Researcher: The target is a hemerythrin HHE cation binding domain-containing protein from Sphingomonadaceae, with this sequence: MNPEAMLGTLEGHHRDIMAGLREIRRHCGEENPNSRELADAREQLTASSLSRSRYVSEVIVPTLLKDADDGLRTELSELLFATATKRMISRAHIAEWTSTSIEADWSGYCAAARDIWPMMEEQIARETRVLAARLKHR

The starting nanobody, numbered sequentially along its chain, is: QVQLVESGGGLVQAGGSLRLSCAASGFTFSDYNMAWFRRAPGKEREFVAAISLSGSSRFYTDSVKGRFTISRDHAKNTVSLQMNSLRPEDTAVYYCATGVSPEIIEYWGQGTRVTVSA

Here is the predicted structure of the unmutated complex.
């Protein structure tokens, strides 16, 4: 698998996640939830984030580990730890906030969601810093 | 054999503080990420906090951010959870944990009970 194709795929995942975050953010700008549209948006963002995590852990990281020095191995280990931990936090958030609980406490949901958005954006930035640079330089 | 032994639990009034400690043995402590989970009465275990093997990355569930601090001491092979501004909803059995990843825990301590009274 060539590094240019891998970088393009990673960037596509990042774009999908950013689009999903913008959609959730737009919903939380409204006074009231649109339950069906919000549920669809949350489901799509979850799928996009999982696809990115799977691609990083199953394709990119194993490829980079083949030639990794100790420094890169440590950075990749920290990246995978961050990814797994953030996914666990996101799953707990999704499980806590059902359509019923969101309708019962809209402002509470949006406050909780505002903590999730920067976490997901930070992961994209970390992947760009650690992975994209190395894929560009082979 | 891997052992994780928690201590520091007890009864405390709301607004108070507790410091939990977990002594780890039977493995190379510095090679493992560490986490705290808790189980409230009638609920499933939930993630509380995690710290990376180097200590450089720390993560918290939303309900404890700004109140709880995870730390580790490689010289003593301990991981700690400083819990400030405790609330009744923090009442739970707290477990020290480690494994392949934060999502795949292989080893659990026996737990230490924390009760926060109103």
């Amino acid at each position: 698998m060539n590094p240019e194709a891998m970088l393009g795929t990673l960037e596509g995942h990042h774009r999908d996640i950013m689009a999903g975050l913008r959609e959730i953010r737009r919903h939380c700008g409204e006074e009231n939830p649109n339950s069906r549209e919000l549920a669809d948006a949350r489901e799509q963002l979850t799928a996009s984030s999982l696809s990115r995590s799977r691609y990083v852990s199953e394709v990119i990281v194993p490829t980079l580990l083949k030639d990794a020095d100790d420094g890169l191995r440590t950075e990749l280990s920290e990246l995978l730890f961050a990814t797994a931990t953030k996914r666990m936090i996101s799953r707990a958030h999704i499980a806590e906030w059902t359509s019923t609980s969101i309708e019962a406490d809209w402002s509470g949901y949006c406050a909780a969601a505002r903590d999730i958005w920067p976490m997901m954006e930070e992961q994209i930035a970390r992947e760009t810093r650690v992975l994209a640079a190395r894929l560009k330089h082979r | 054999q891997v052992q994780l032994v928690e201590s520091g639990g007890g009864l405390v009034q709301a607004g108070g503080s507790l410091r939990l400690s977990c002594a780890a043995s039977g493995f190379t402590f510095s090679d493992y990420n560490m986490a705290w989970f808790r189980r409230a009465p009638g609920k499933e275990r939930e993630f509380v906090a995690a710290i990376s093997l180097s200590g450089s990355s720390r993560f918290y569930t939303d309900s404890v951010k700004g109140r709880f601090t995870i730390s580790r001491d490689h010289a003593k092979n301990t991981v700690s959870l400083q819990m400030n501004s405790l609330r009744p909803e923090d009442t739970a059995v707290y477990y020290c944990a480690t494994g392949v990843s934060p999502e795949i825990i292989e080893y659990w301590g026996q737990g230490t009970r924390v009760t926060v009274s109103a």

Modeller: Every structure and effect here is a prediction, and none comes from measurement.

Researcher: What does I51R+S57F, in the binder's CDR2, do?

Modeller: It is expected to hurt. In the parent sequence, I51 only grazes target F81, while S57 rests against that ring and hydrogen-bonds to target E78. The mutant has no reliable pose. Phenylalanine lacks serine's hydroxyl, which may matter, but the two changes cannot be judged separately.

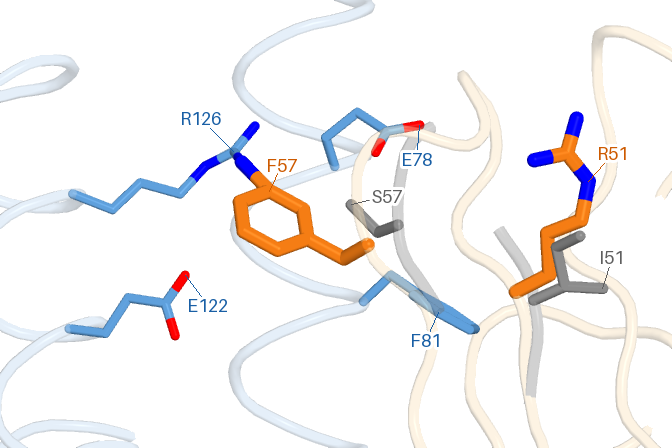
I51R+S57F near target E78, F81 and R126, with old side chains in gray, new ones in orange and target residues in blue. The close-ups each come from a single predicted structure, whose polar contacts are dashed; the text counts only contacts that most of the models share.

Researcher: And E103D, in CDR3?

Modeller: That is also expected to hurt. Binder E103 lies against target A84 and forms a salt bridge with target R87. Aspartate keeps the charge but is one carbon shorter, so it may reach this patch less well, though there is no dependable pose to confirm that.

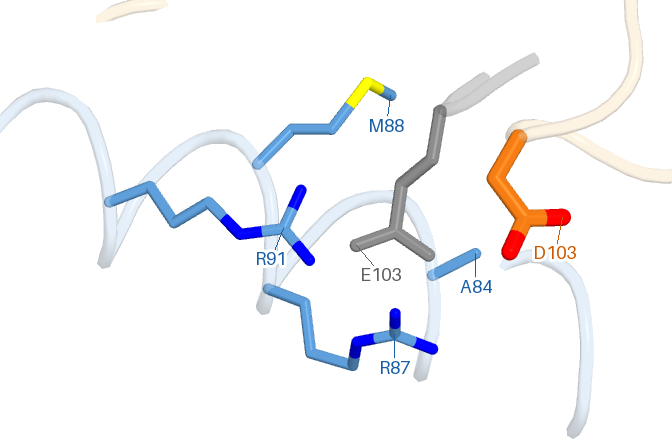
E103D beside target A84, R87, M88 and R91.

Researcher: How does S54T, in CDR2, fare?

Modeller: It is expected to help, and it joins the parent sequence. S54 hydrogen-bonds to target E78. Threonine keeps that bond, adds one involving the backbone and packs against the glutamate. Its extra methyl group plausibly improves the fit without sacrificing the hydroxyl.

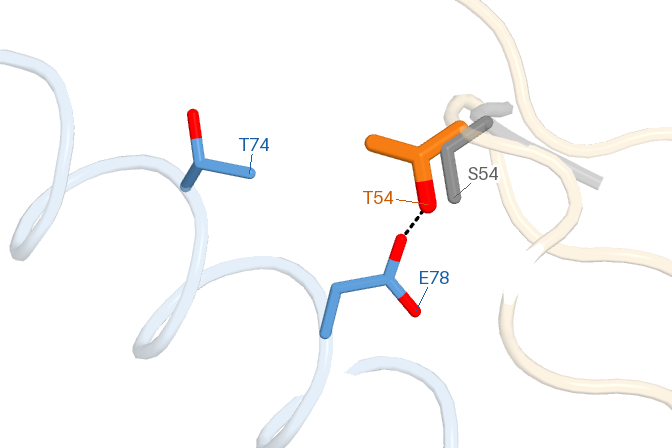
S54T with target T74 and E78.

Researcher: What about the same substitution nearby, S57T?

Modeller: The expected effect is neutral, so the parent sequence keeps S57. Both residues hydrogen-bond to target E78 and touch target F81. Serine also bonds to target R126 here, and threonine gives that up at no apparent net cost.

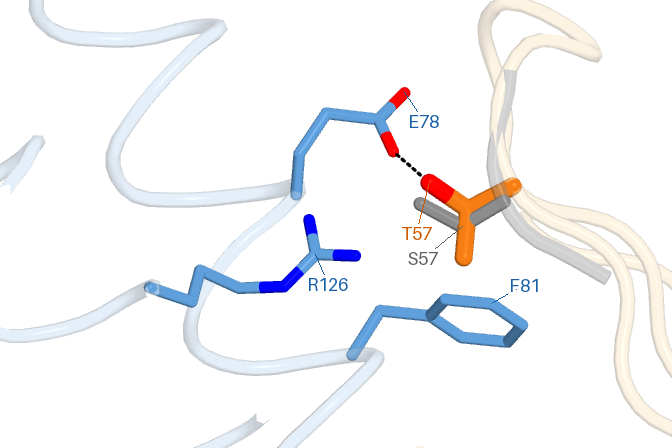
S57T with target E78, F81 and R126.

Researcher: What happens when E103R reverses the charge in CDR3?

Modeller: It is expected to hurt badly. In the current parent sequence, E103 contacts target A84 and makes salt bridges to target R87 and R91. The mutant cannot be placed with confidence, but an arginine facing two others would probably be repelled.

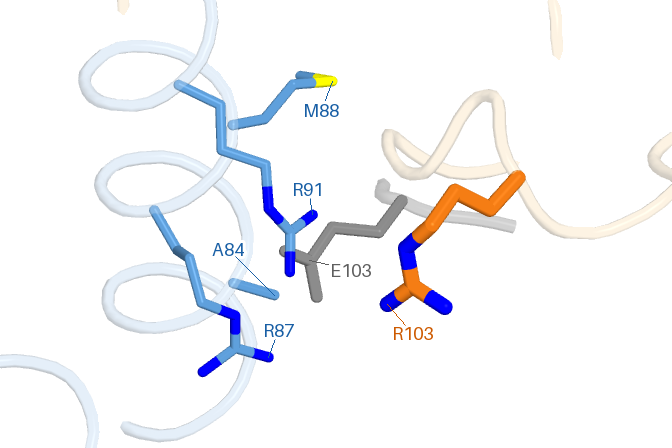
E103R laid onto the parent's pose, near target A84, R87, M88 and R91.

Researcher: And its CDR3 neighbour, P102M?

Modeller: This change is expected to help and is carried forward. Proline touches target F81 and T85, whereas methionine touches only F81, so the contacts do not explain the gain. A flexible, nonpolar side chain may suit the ring better, or losing proline may let the loop relax.

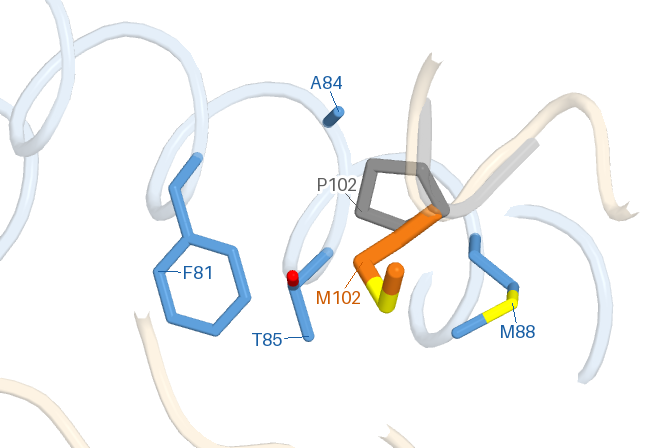
P102M among target F81, A84, T85 and M88.

Researcher: Back in CDR2, what does S52L do?

Modeller: Leucine is expected to hurt a great deal. Binder S52 hydrogen-bonds to target E78 while sitting against target F81. No trustworthy pose emerges for the mutant. Leucine's side chain cannot make that bond and is probably too large for the space.

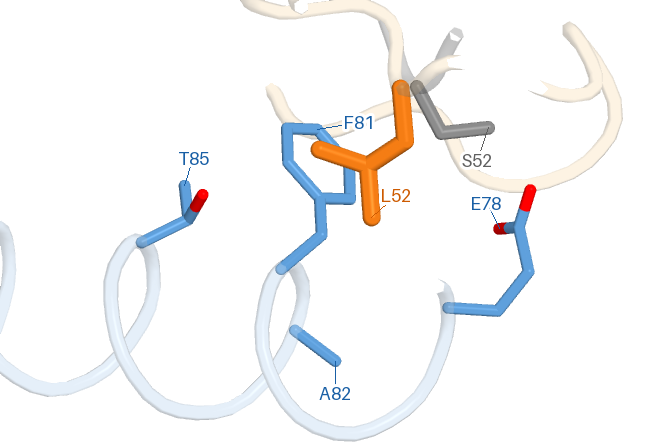
S52L laid onto the parent's pose, with target E78, F81, A82 and T85.

Researcher: How about N33D+E103D, spanning CDR1 and CDR3?

Modeller: Together they are expected to hurt severely. Binder residue 33 touches target F81 either way. D103 keeps the salt bridge to target R87, but loses contact with target A84 and exchanges the salt bridge to target R91 for a backbone hydrogen bond. Shorter reach at 103 and a new charge beside an aromatic ring could both contribute.

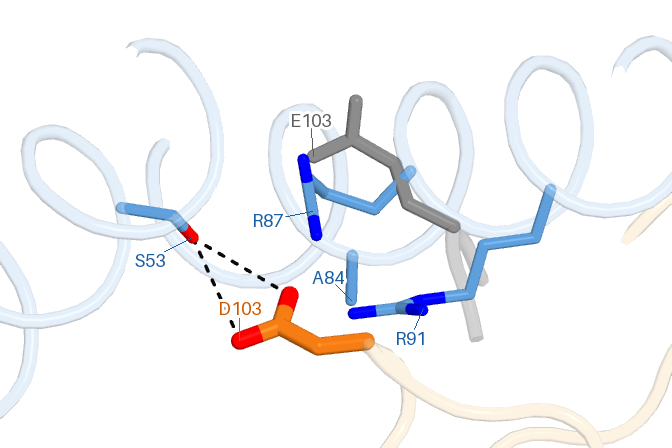
E103D near target A84, R87 and R91, with the old binder laid onto the new pose.

Researcher: What comes of F59I, in CDR2?

Modeller: It is expected to hurt greatly. F59 lies across target F81, A82, T85 and K86. Isoleucine loses K86, and the binder adopts a different pose. Both residues are hydrophobic, so the broad, flat shape of the ring seems to matter along this helix.

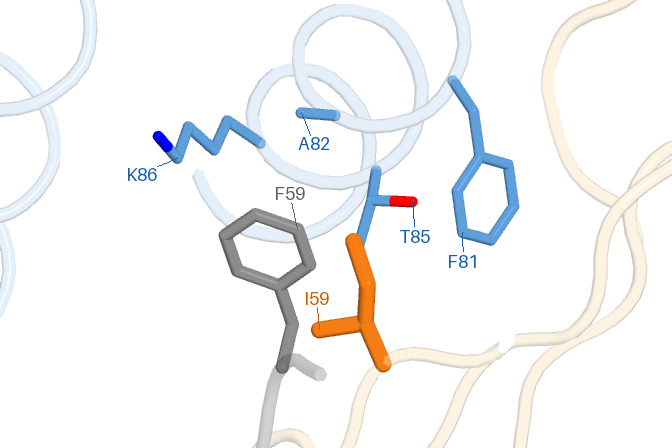
F59I with target F81, A82, T85 and K86.

Researcher: And A50V+I51V+E103R, across CDR2 and CDR3?

Modeller: That combination is expected to hurt heavily. In the parent sequence, A50 sits against target F81, I51 brushes it, and E103 pairs with target R87 and R91. The mutant's placement is uncertain. E103R was very damaging alone and could account for this, so little can be concluded about the valines.

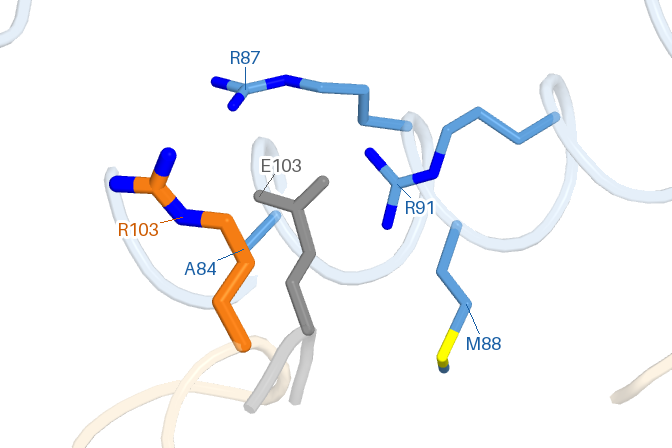
E103R with target A84, R87, M88 and R91.

Researcher: What does S56A+S57T do in CDR2?

Modeller: The pair is expected to help, and both changes enter the parent sequence. A56 gives up serine's hydrogen bond to target E78 and hardly reaches that residue. T57 preserves the bond to E78 and the contact with target F81. S57T alone was neutral in an earlier parent sequence, which suggests that S56A or the combination is responsible, but the contacts do not show why.

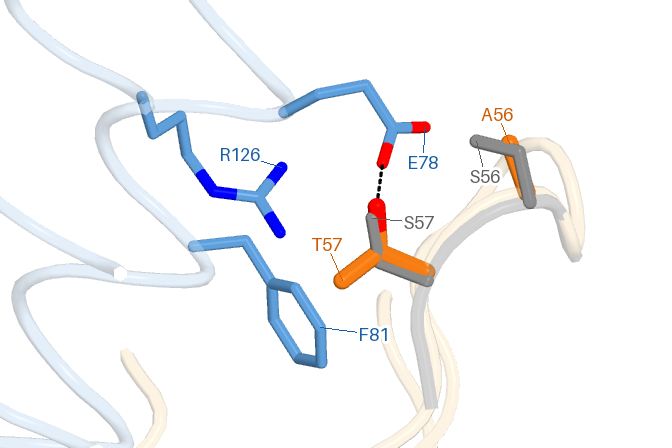
S56A+S57T near target E78, F81 and R126.

Researcher: What if that alanine becomes arginine, A56R?

Modeller: Little difference is expected, so A56 stays. Where alanine only skims target E78, arginine reaches target E75 and forms a salt bridge. The cost of desolvating and ordering a long, charged side chain may cancel the attraction.

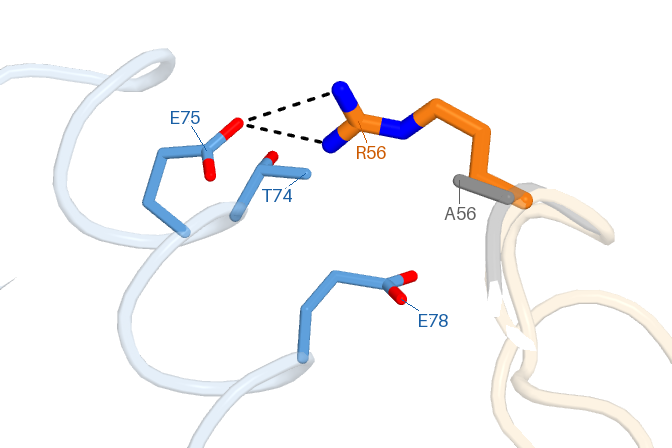
A56R with target T74, E75 and E78.

Researcher: And with two CDR3 changes added, as A56R+E103L+I105L?

Modeller: This mutant is expected to help, and it becomes the parent sequence. R56 bridges to target E75 and now leans on E78. L103 loses glutamate's salt bridges but still packs against target A84, R87 and R91, and it adds target M88, which binder M102 also gains. Residue 105 makes no lasting target contact before or after.

Since A56R alone was neutral, the leucines probably contribute, though neither is isolated. Leucine at 103 may suit a patch made of alanine, methionine and the hydrocarbon stems of arginines well enough to replace charge pairing.

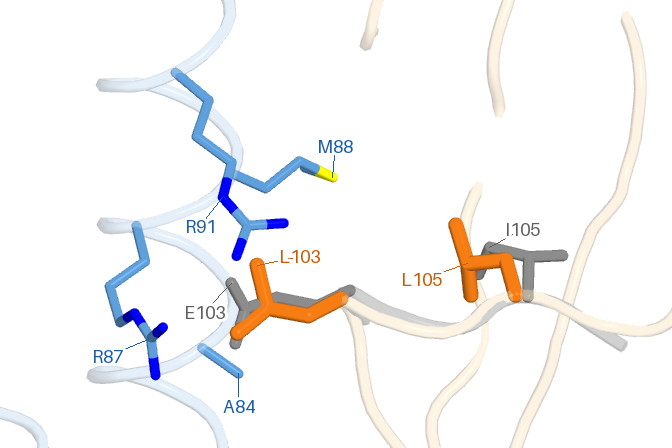
E103L+I105L with target A84, R87, M88 and R91.

Researcher: How does T57H, in CDR2, turn out?

Modeller: Histidine is expected to hurt substantially. It retains threonine's hydrogen bond to target E78 and contact with F81, adds a bond to target R126, and presses against both E78 and R126. Elsewhere, however, binder R56 loses its hold on target E75 and E78, and binder L103 loses target R91. The larger ring seems to gain local contacts by disturbing the wider fit.

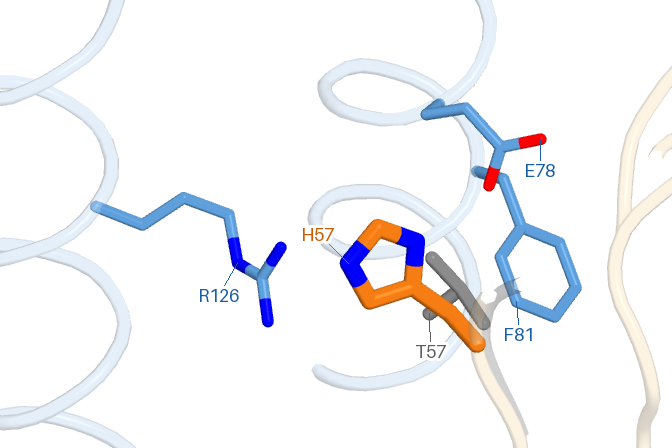
T57H with target E78, F81 and R126.

Researcher: What about S52F, in the same loop?

Modeller: It too is expected to hurt badly. Serine's hydroxyl, which bonds to target E78, is replaced by a bulky ring at a position next to target F81, and no convincing pose results. As with leucine, excess size and the missing bond are both plausible causes.

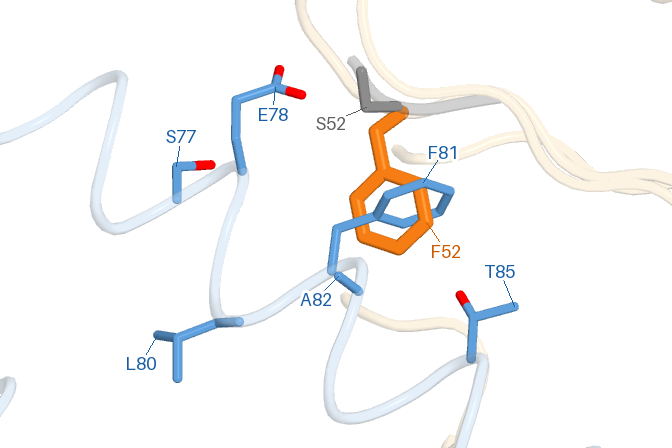
S52F laid onto the parent's pose, near target E78, F81, A82 and T85.

Researcher: Which design comes out best overall?

Modeller: The one carrying S54T+S56R+S57T+P102M+E103L+I105L. It is predicted to be far better than the start, with a confidently modelled interface: QVQLVESGGGLVQAGGSLRLSCAASGFTFSDYNMAWFRRAPGKEREFVAAISLTGRTRFYTDSVKGRFTISRDHAKNTVSLQMNSLRPEDTAVYYCATGVSMLILEYWGQGTRVTVSA

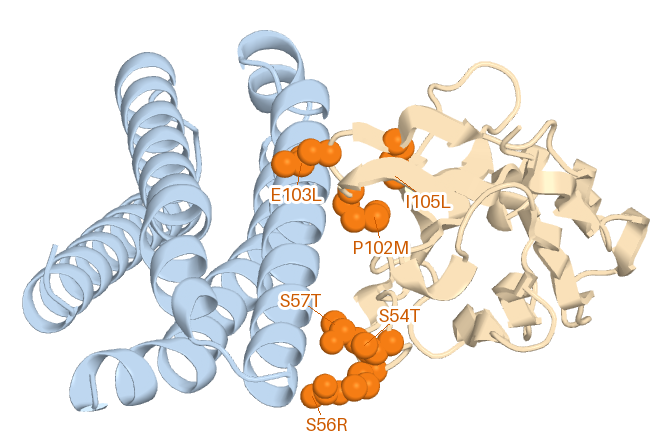
The final complex, with the target in pale blue, the binder in pale orange and side chains that differ from the start as orange spheres.

Researcher: What does this target want from a binder?

Modeller: The predictions favor small hydroxyl residues around target E78, supplied by binder S52, T54 and T57, and close packing around target F81, including binder N33, A50, F59 and M102. They prefer the aromatic ring to isoleucine at binder position 59, and methionine to proline at 102. Further along the helix, framework F37 and F47 cover target M88, with F47 also reaching I89, although neither binder position was varied.

Binder position 56 is tolerant, taking alanine or arginine about equally. Position 103 accepts glutamate pairing with target R87 and R91, or, as in the best combination, leucine packing against them and M88. The predictions argue against aspartate or arginine at 103 and against bulky side chains at 52 or 57, even one that adds local contacts.